User: The target is a Post-SET domain-containing protein from an Actinomycetes bacterium, possibly just one domain of it.

Target: MTGRDEKPKPAERDLLSEVNAHVHAAARRFQGVEPEPDHWEFTCECGAPDCREAVSLTLAEYEAQRAAGQPVVAPGHRRHA

Starting nanobody, numbered sequentially along the chain: QVQLVESGGGLVQAEGSLRLSCLVSGDTFDTALLGWYRQAPGKQREFVARILTELARSYADSVRGRFTISKDNSKKTLYLQMGSLQPEDTAVYYCRLRSSNVYWGQGTQVTVSS

Co-folded model of the target and the binder:
């Protein structure tokens, strides 16, 4: 049986992307209300089995990553297909 | 209505650890934006960390990687685990709750000696 090699990313990486979307949704309720920096801790989506690094982004930075189709990854990390 | 009481401050040596607690009375804890701030003598109060859910947290750059904020909704208690403490972390630490209003605790002194 042959199918397309464009299978979705492993379920674990999809889960991490969903977790980060949840962080964004929760944090948006306070966007513009607080005077503090609006950085939030997101989870690195590189997919490495031992990676649990946090990624500090503003909500605008996170939104830009999603709009560009780019994963949230820690410095020097890359998400592999 | 809402009262915040910090505890856990004290004297600790550099590179040491300390855990602060903030007990919140009132009925908005679970959905509020909770945070820790600190003020050293002669300086303005500064942001340290905040938490909205166990997955939605934020830290000042100066403490990121050394401090961990957490909360226990069943105990209505906010925590700050402070590790790798340095003399520059010496300050009065305040917990803060934001809901429809903003509430502050009285503060707890943390002193880091070398």

Where does it sit?

Model: The nanobody covers a target helix bearing V23, A26 and F30, a loop from E34 to H39, and a strand containing W40 and E41. Its CDR2 supplies much of the contact. Every structure and binding effect here comes from computational prediction, with nothing measured.

User: The binder's L33 in CDR1 and R98 in CDR3 both touch target F30 and E34, with R98 forming a salt bridge to E34. Is predicted binding preserved, improved or reduced following L33I and R98L?

Model: Greatly reduced. No reliable pose emerges. Leucine cannot form that salt bridge, though either edit could be responsible.

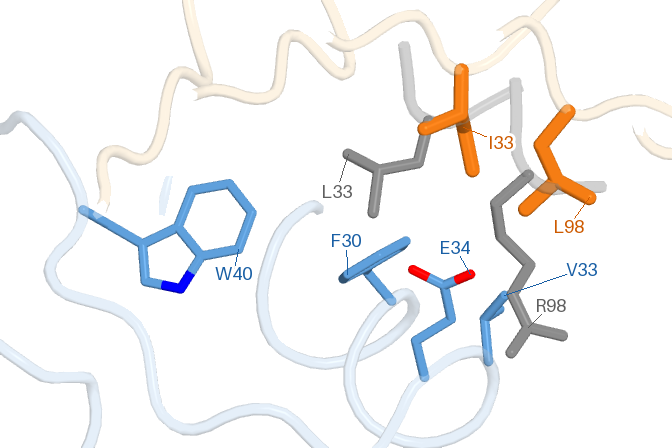
R98L and L33I beside target F30 and E34, with old side chains gray, new ones orange and target residues blue. These views use one predicted model apiece and draw its polar contacts as dashes; the text goes by what most predictions agree on, which may be fewer bonds.

User: In CDR2, R50 hydrogen-bonds to target P37's backbone and rests on W40, while L55 touches V19. If we make R50Y and L55I, do we lose predicted affinity?

Model: Yes, it falls sharply. The placement becomes uncertain, perhaps because tyrosine lacks arginine's flexible reach and charge beside an acidic loop.

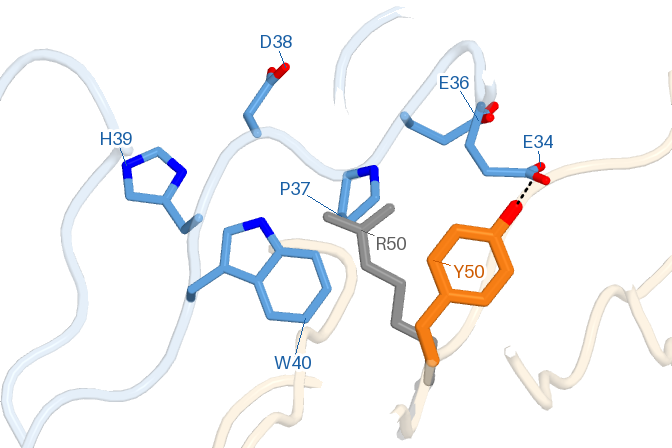
R50Y beside target E36, P37 and W40.

User: T31 in CDR1 has no stable contact, L52 in CDR2 lies against target A26, F30 and W40, and L55 meets V19. Weaker or stronger in prediction: the binder with T31I, L52V and L55Y?

Model: Stronger, and this mutant becomes the best design so far. I31 gains a backbone hydrogen bond to target R29, while V52 and Y55 keep their predecessors' partners. Compact valine may fit the hydrophobic patch better, but no edit is tested alone.

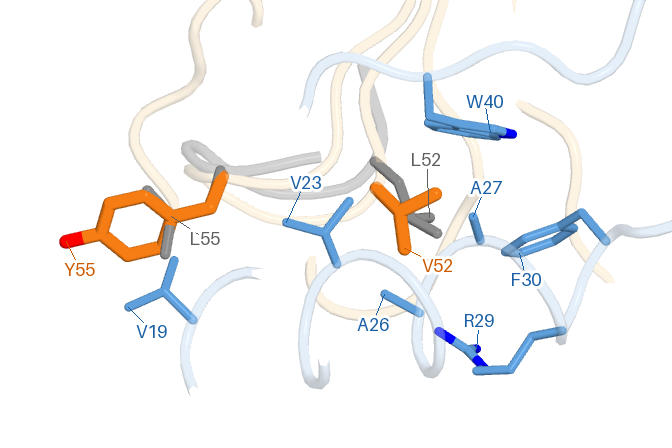
L52V and L55Y near target V19, A26, F30 and W40.

User: With those partners kept, how do V52M and Y55N alter predicted recognition of the target?

Model: It worsens greatly, leaving no dependable pose. Methionine may fit the patch poorly, and polar asparagine may not suit the target's V19.

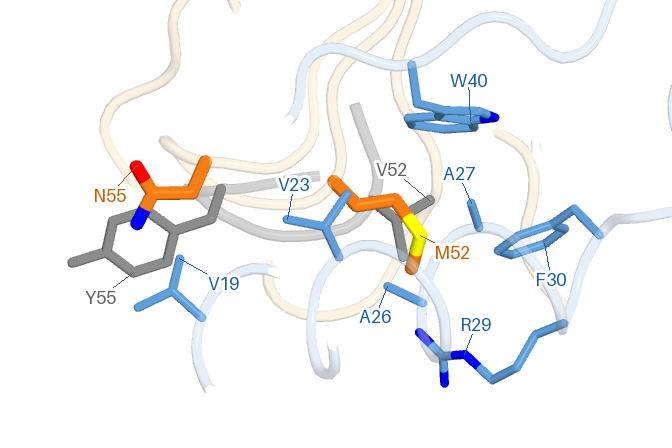
V52M and Y55N near target V19, A26 and F30.

User: Like V52, the binder's A56 touches target W40, and it also meets V23. Do V52F and A56N render the modelled binder less effective?

Model: Yes, far less. Its position is unresolved. Both edits add bulk, which could crowd the helix and W40.

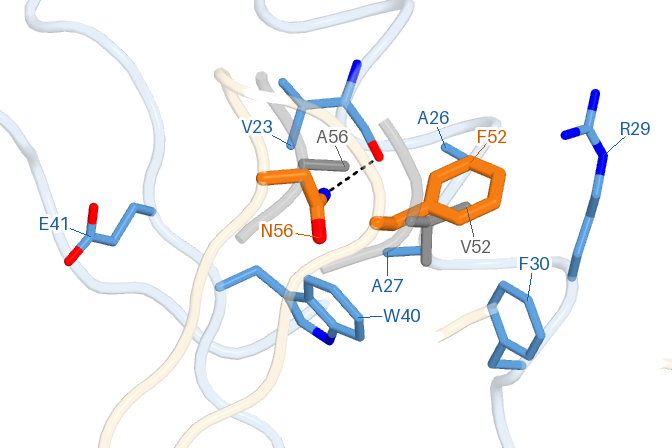
V52F and A56N near target V23, F30 and W40.

User: In CDR2, Y55 touches target V19, S58 bonds to H39's backbone and meets W40, and Y59 lies against E41. Is predicted binding preserved, improved or reduced following Y55E, S58N and Y59T?

Model: Much reduced. N58 bonds to the backbones of P37 and H39, but E55 and T59 only graze the target. The binder also loses an R50 salt bridge to E36 and framework R64's packing on E41. Losing both aromatic rings may outweigh the extra hydrogen bond.

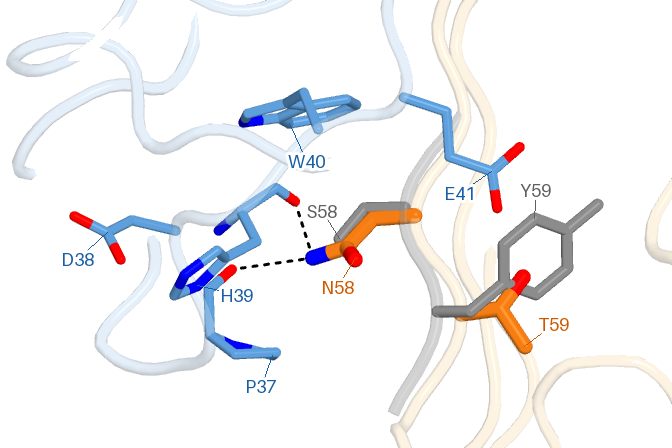
S58N and Y59T near target P37, H39 and E41.

User: L33 contacts target F30 and E34, and R96 in CDR3 forms a salt bridge with E34. Do L33V and R96E cost predicted affinity?

Model: Yes, a great deal. V33 keeps only F30, and E96 has no lasting contact, plausibly because E34 repels it. Binder R50 gains F30 and D38, but I31 loses R29 and framework Y37 loses E36.

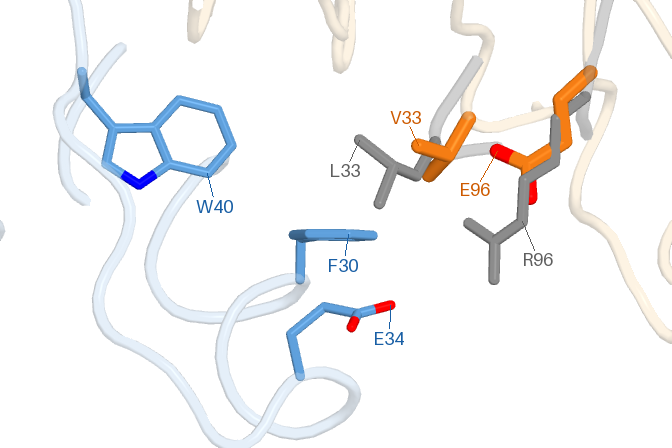
L33V and R96E beside target F30 and E34.

User: R57 pairs backbone to backbone with target E41, next to S58 on H39 and W40. Is the binder with R57I and S58T predicted weaker or stronger?

Model: Stronger, making this the best design so far. I57 preserves the pairing, and T58 keeps the H39 bond while packing against P37 and H39. Binder F47 and R50 gain packing on P37, and R50 bonds to H39's backbone, although Y37 and F47 leave E36. Both new residues are beta-branched and may steady an extended backbone, but their contributions cannot be separated.

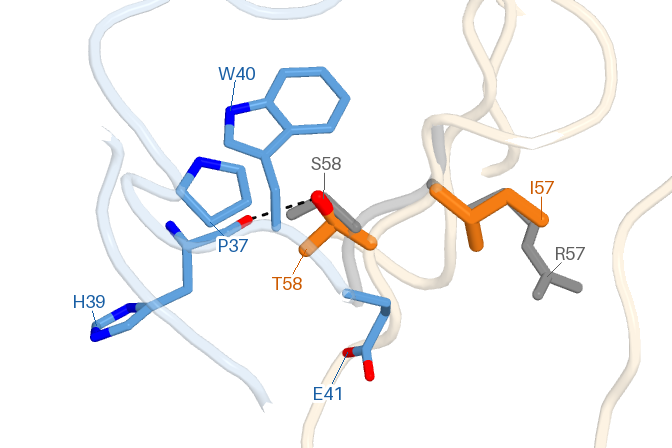
S58T and R57I beside target P37, H39 and E41.

User: I57 pairs with target E41, R96 and R98 both bridge to E34, and R98 also covers F30 and V33. How do I57K, R96Y and R98L alter predicted recognition?

Model: It deteriorates severely, with no convincing pose. Removing both positive partners of E34 is a likely cause.

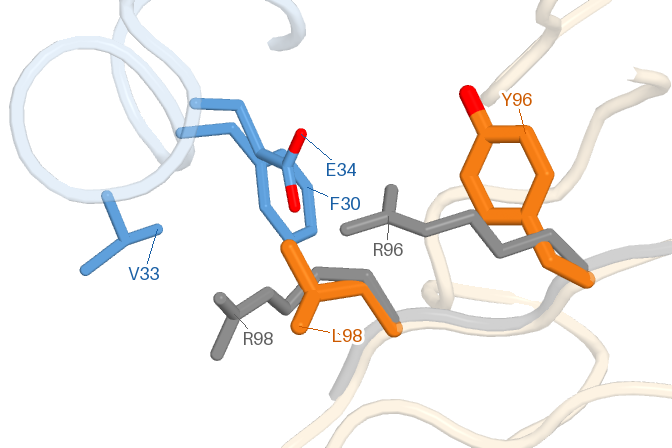
R98L and R96Y overlaid on the earlier pose, near target F30, V33 and E34.

User: R50 holds the target's loop backbone, Y55 now rests on H22 and V23, and A56 on V23 and W40. Do R50V, Y55F and A56V make predicted binding less effective?

Model: Yes, much less. The binder has no clear placement. Valine cannot replace arginine's side-chain hydrogen bonds and may be too bulky at 56.

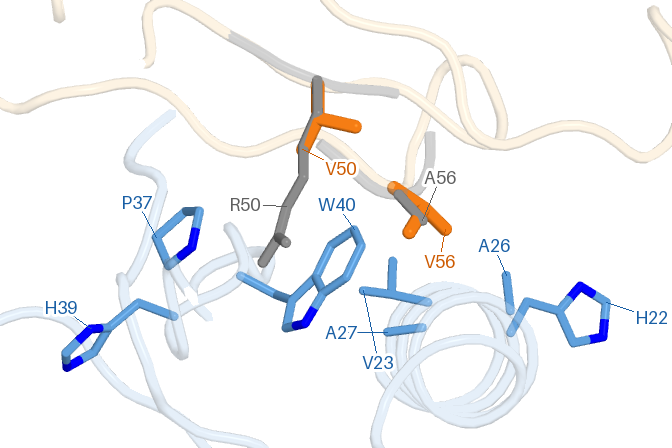
R50V and A56V overlaid on the earlier pose, near target V23, P37 and W40.

User: A32 in CDR1 just brushes target F30, while Y59 packs against E41. Is predicted binding preserved, improved or reduced following A32E and Y59V?

Model: Reduced. E32 still only brushes F30, and V59 hardly reaches H39 or E41, though binder I31 gains packing on R29. Losing tyrosine's broad surface may explain the decline.

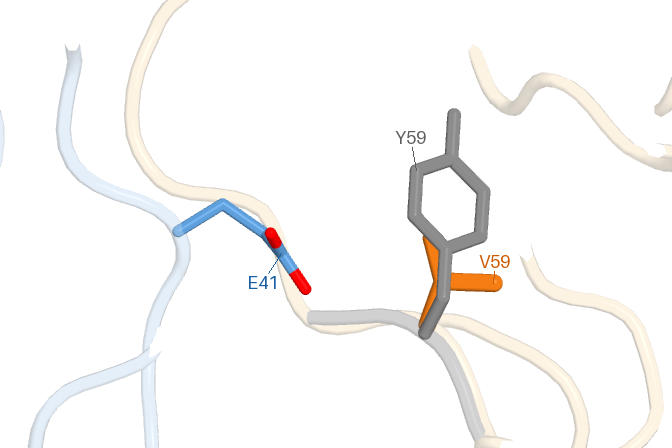
Y59V beside target E41.

User: I31 bonds through its backbone to target R29, and Y55 covers H22 and V23. If we make I31S and Y55I, do we lose predicted affinity?

Model: No, it stays about level, and the best design so far is unchanged. Both sets of contacts survive. A backbone bond needs no particular side chain, and isoleucine still offers a hydrophobic surface. That tolerance points toward R50Y as the problem in the earlier mutant with L55I.

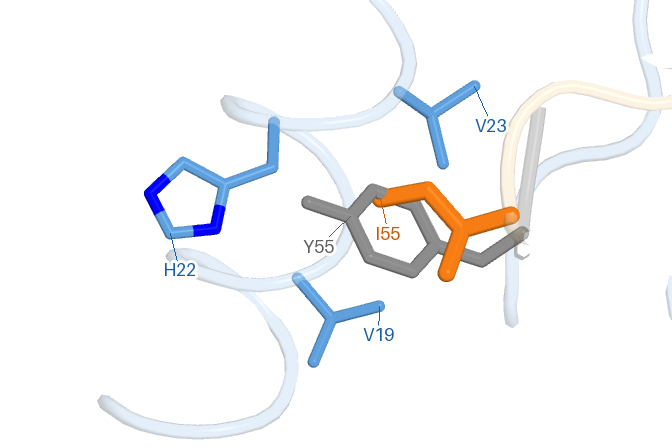
Y55I beside target V19, H22 and V23.

User: L33 and R98 share target F30 and E34, and A56 sits against V23 and W40. Weaker or stronger in prediction: L33I, A56P and R98Y?

Model: Far weaker. No trustworthy pose remains. Tyrosine gives up a salt bridge and proline may distort CDR2, but the cause is not isolated.

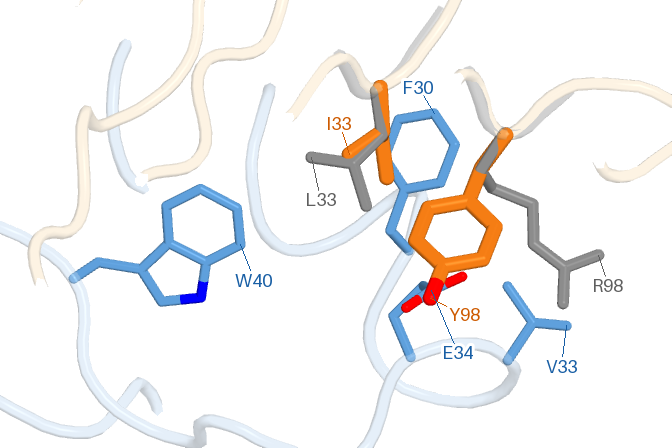
R98Y and L33I overlaid on the earlier pose, near target F30 and E34.

User: A56 meets target V23 and W40, and R96 pairs with E34. How do A56V and R96N change modelled recognition?

Model: It becomes much worse, and the docking is uncertain. Crowding at 56, the lost charge at 96, or both could account for it.

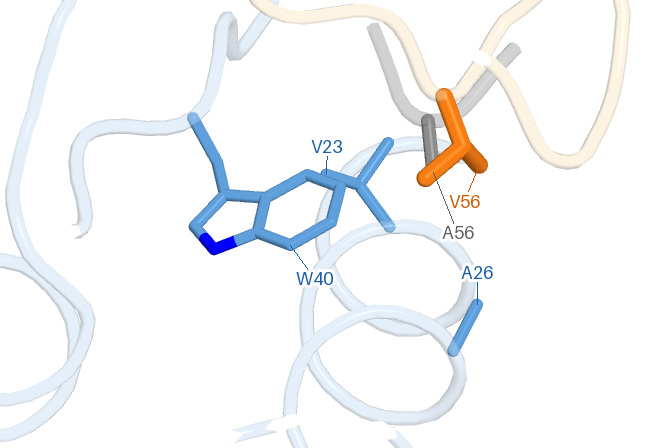
A56V beside target V23, A26 and W40.

User: R50 grips the target's loop, V52 occupies the hydrophobic patch, and Y59 touches E41. Do R50P, V52Y and Y59D leave the binder less effective in prediction?

Model: Yes, by a wide margin, without a credible pose. Proline cannot donate hydrogen bonds, tyrosine may overfill the patch, and aspartate could repel E41.

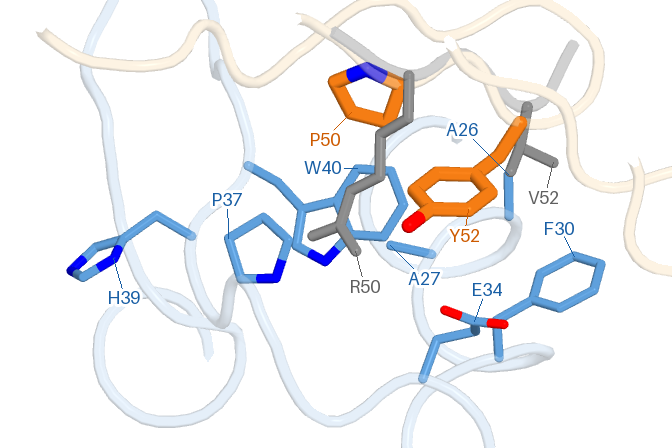
V52Y and R50P overlaid on the earlier pose, near target F30, P37 and W40.

User: T53 in CDR2 skims target A26, and A56 contacts V23 and W40. Is predicted binding preserved, improved or reduced following T53N and A56S?

Model: Greatly reduced. The pose shifts: N53 skims H22 and V23, and S56 trades W40 for a bond to E41's backbone. Other contacts rearrange, including the loss of binder I31's bond to R29. Even a small polar group may be unwelcome at 56, though T53N could contribute.

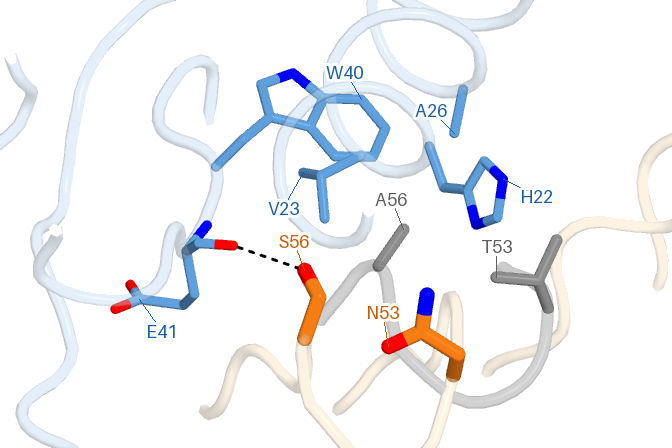
A56S and T53N near target V23, W40 and E41.

User: R50 and T58 both contact target P37 and H39, and Y59 lies on E41. Do R50K, T58R and Y59F cost predicted affinity?

Model: Yes, heavily. K50 bridges to D38 and keeps W40 but loses the backbone bonds. R58 packs on H39 and W40 and bonds to target S56, while F59 makes a backbone bond to E41. Binder F47 loses P37. The new contacts apparently cannot replace the hold on the loop's backbone.

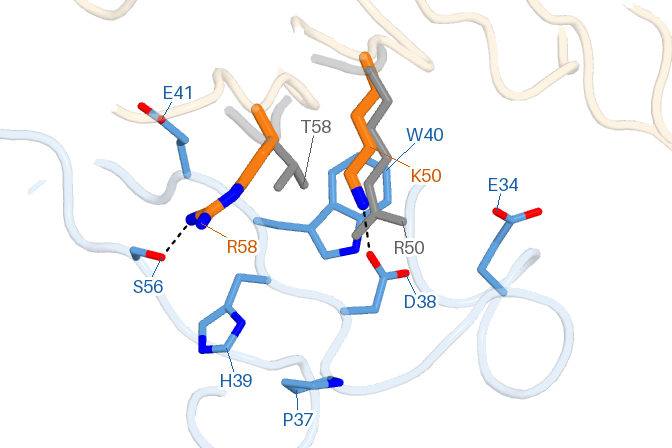
R50K and T58R near target P37, D38, H39 and S56.

User: V52 meets target A26, F30 and W40, I57 pairs with E41, and T58 holds P37 and H39. Is the binder with V52F, I57P and T58S predicted weaker or stronger?

Model: Much weaker, with no settled pose. Proline lacks the backbone NH used in strand pairing, and phenylalanine may again be too large.

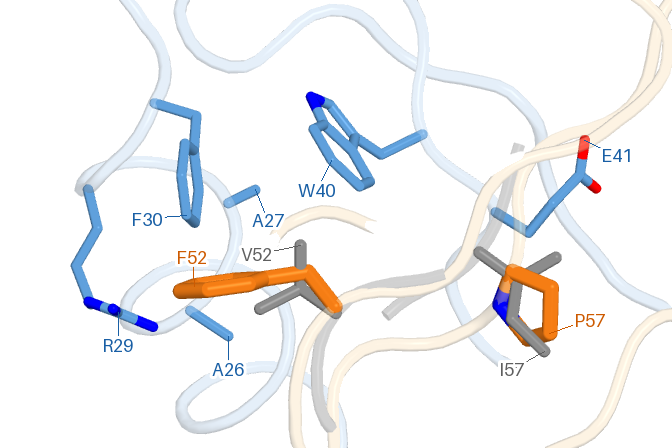
V52F and I57P overlaid on the earlier pose, near target F30, W40 and E41.

User: R50 bonds to target P37 and H39, and Y55 rests on H22 and V23. How do R50Y and Y55S alter predicted recognition?

Model: It worsens sharply. Placement is unreliable, as with the earlier R50Y mutant, and serine also removes hydrophobic surface facing the helix.

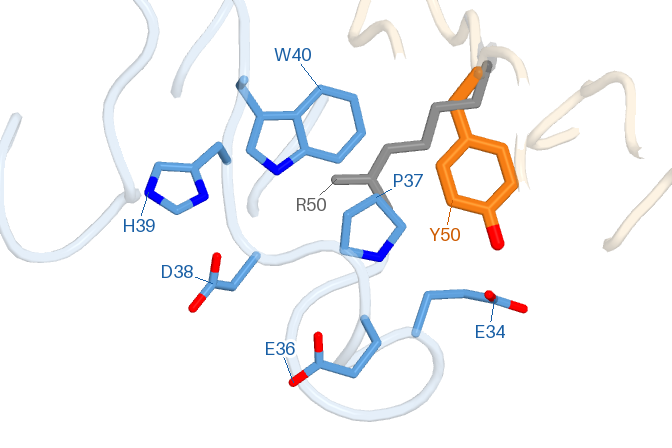
R50Y overlaid on the earlier pose, near target P37, H39 and W40.

User: Which design is best overall?

Model: The one carrying T31I, L52V, L55Y, R57I and S58T. Its interface is confidently modelled, and its predicted binding is far better than the starting nanobody's.

Final sequence: QVQLVESGGGLVQAEGSLRLSCLVSGDTFDIALLGWYRQAPGKQREFVARIVTEYAITYADSVRGRFTISKDNSKKTLYLQMGSLQPEDTAVYYCRLRSSNVYWGQGTQVTVSS

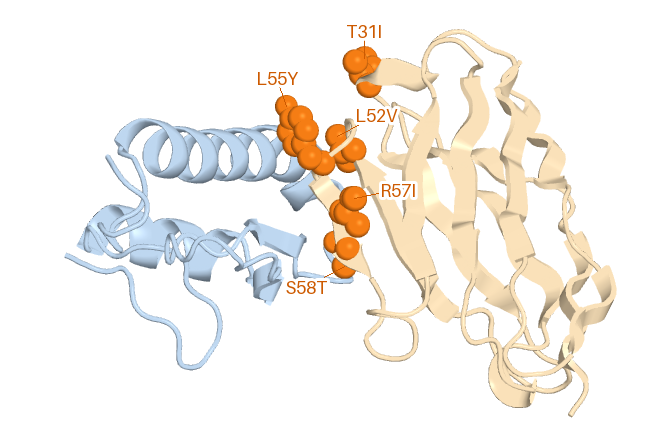
The final complex, with the target pale blue, the binder pale orange and changed side chains as orange spheres.

User: What does this target want from a binder?

Model: The predictions favor compact hydrophobic residues against the target's helix and W40: valine at binder position 52 and alanine at 56, with L33 covering F30. Position 55 accepts tyrosine or isoleucine, and 31 accepts isoleucine or serine.

Along the target's loop and strand, they favor R50 and T58 bonding to the backbone, I57 pairing with E41, and Y59 packing against it, supported by framework F47 on P37 and R64 bridging to E41. Arginines at 96 and 98 complement the negative charge of E34.

They disfavor replacing R50, even with lysine, removing the CDR3 charges, adding bulk at 52 or 56, shrinking Y59, and putting proline in CDR2. Because every mutant combines edits, these preferences are inferences from recurring patterns.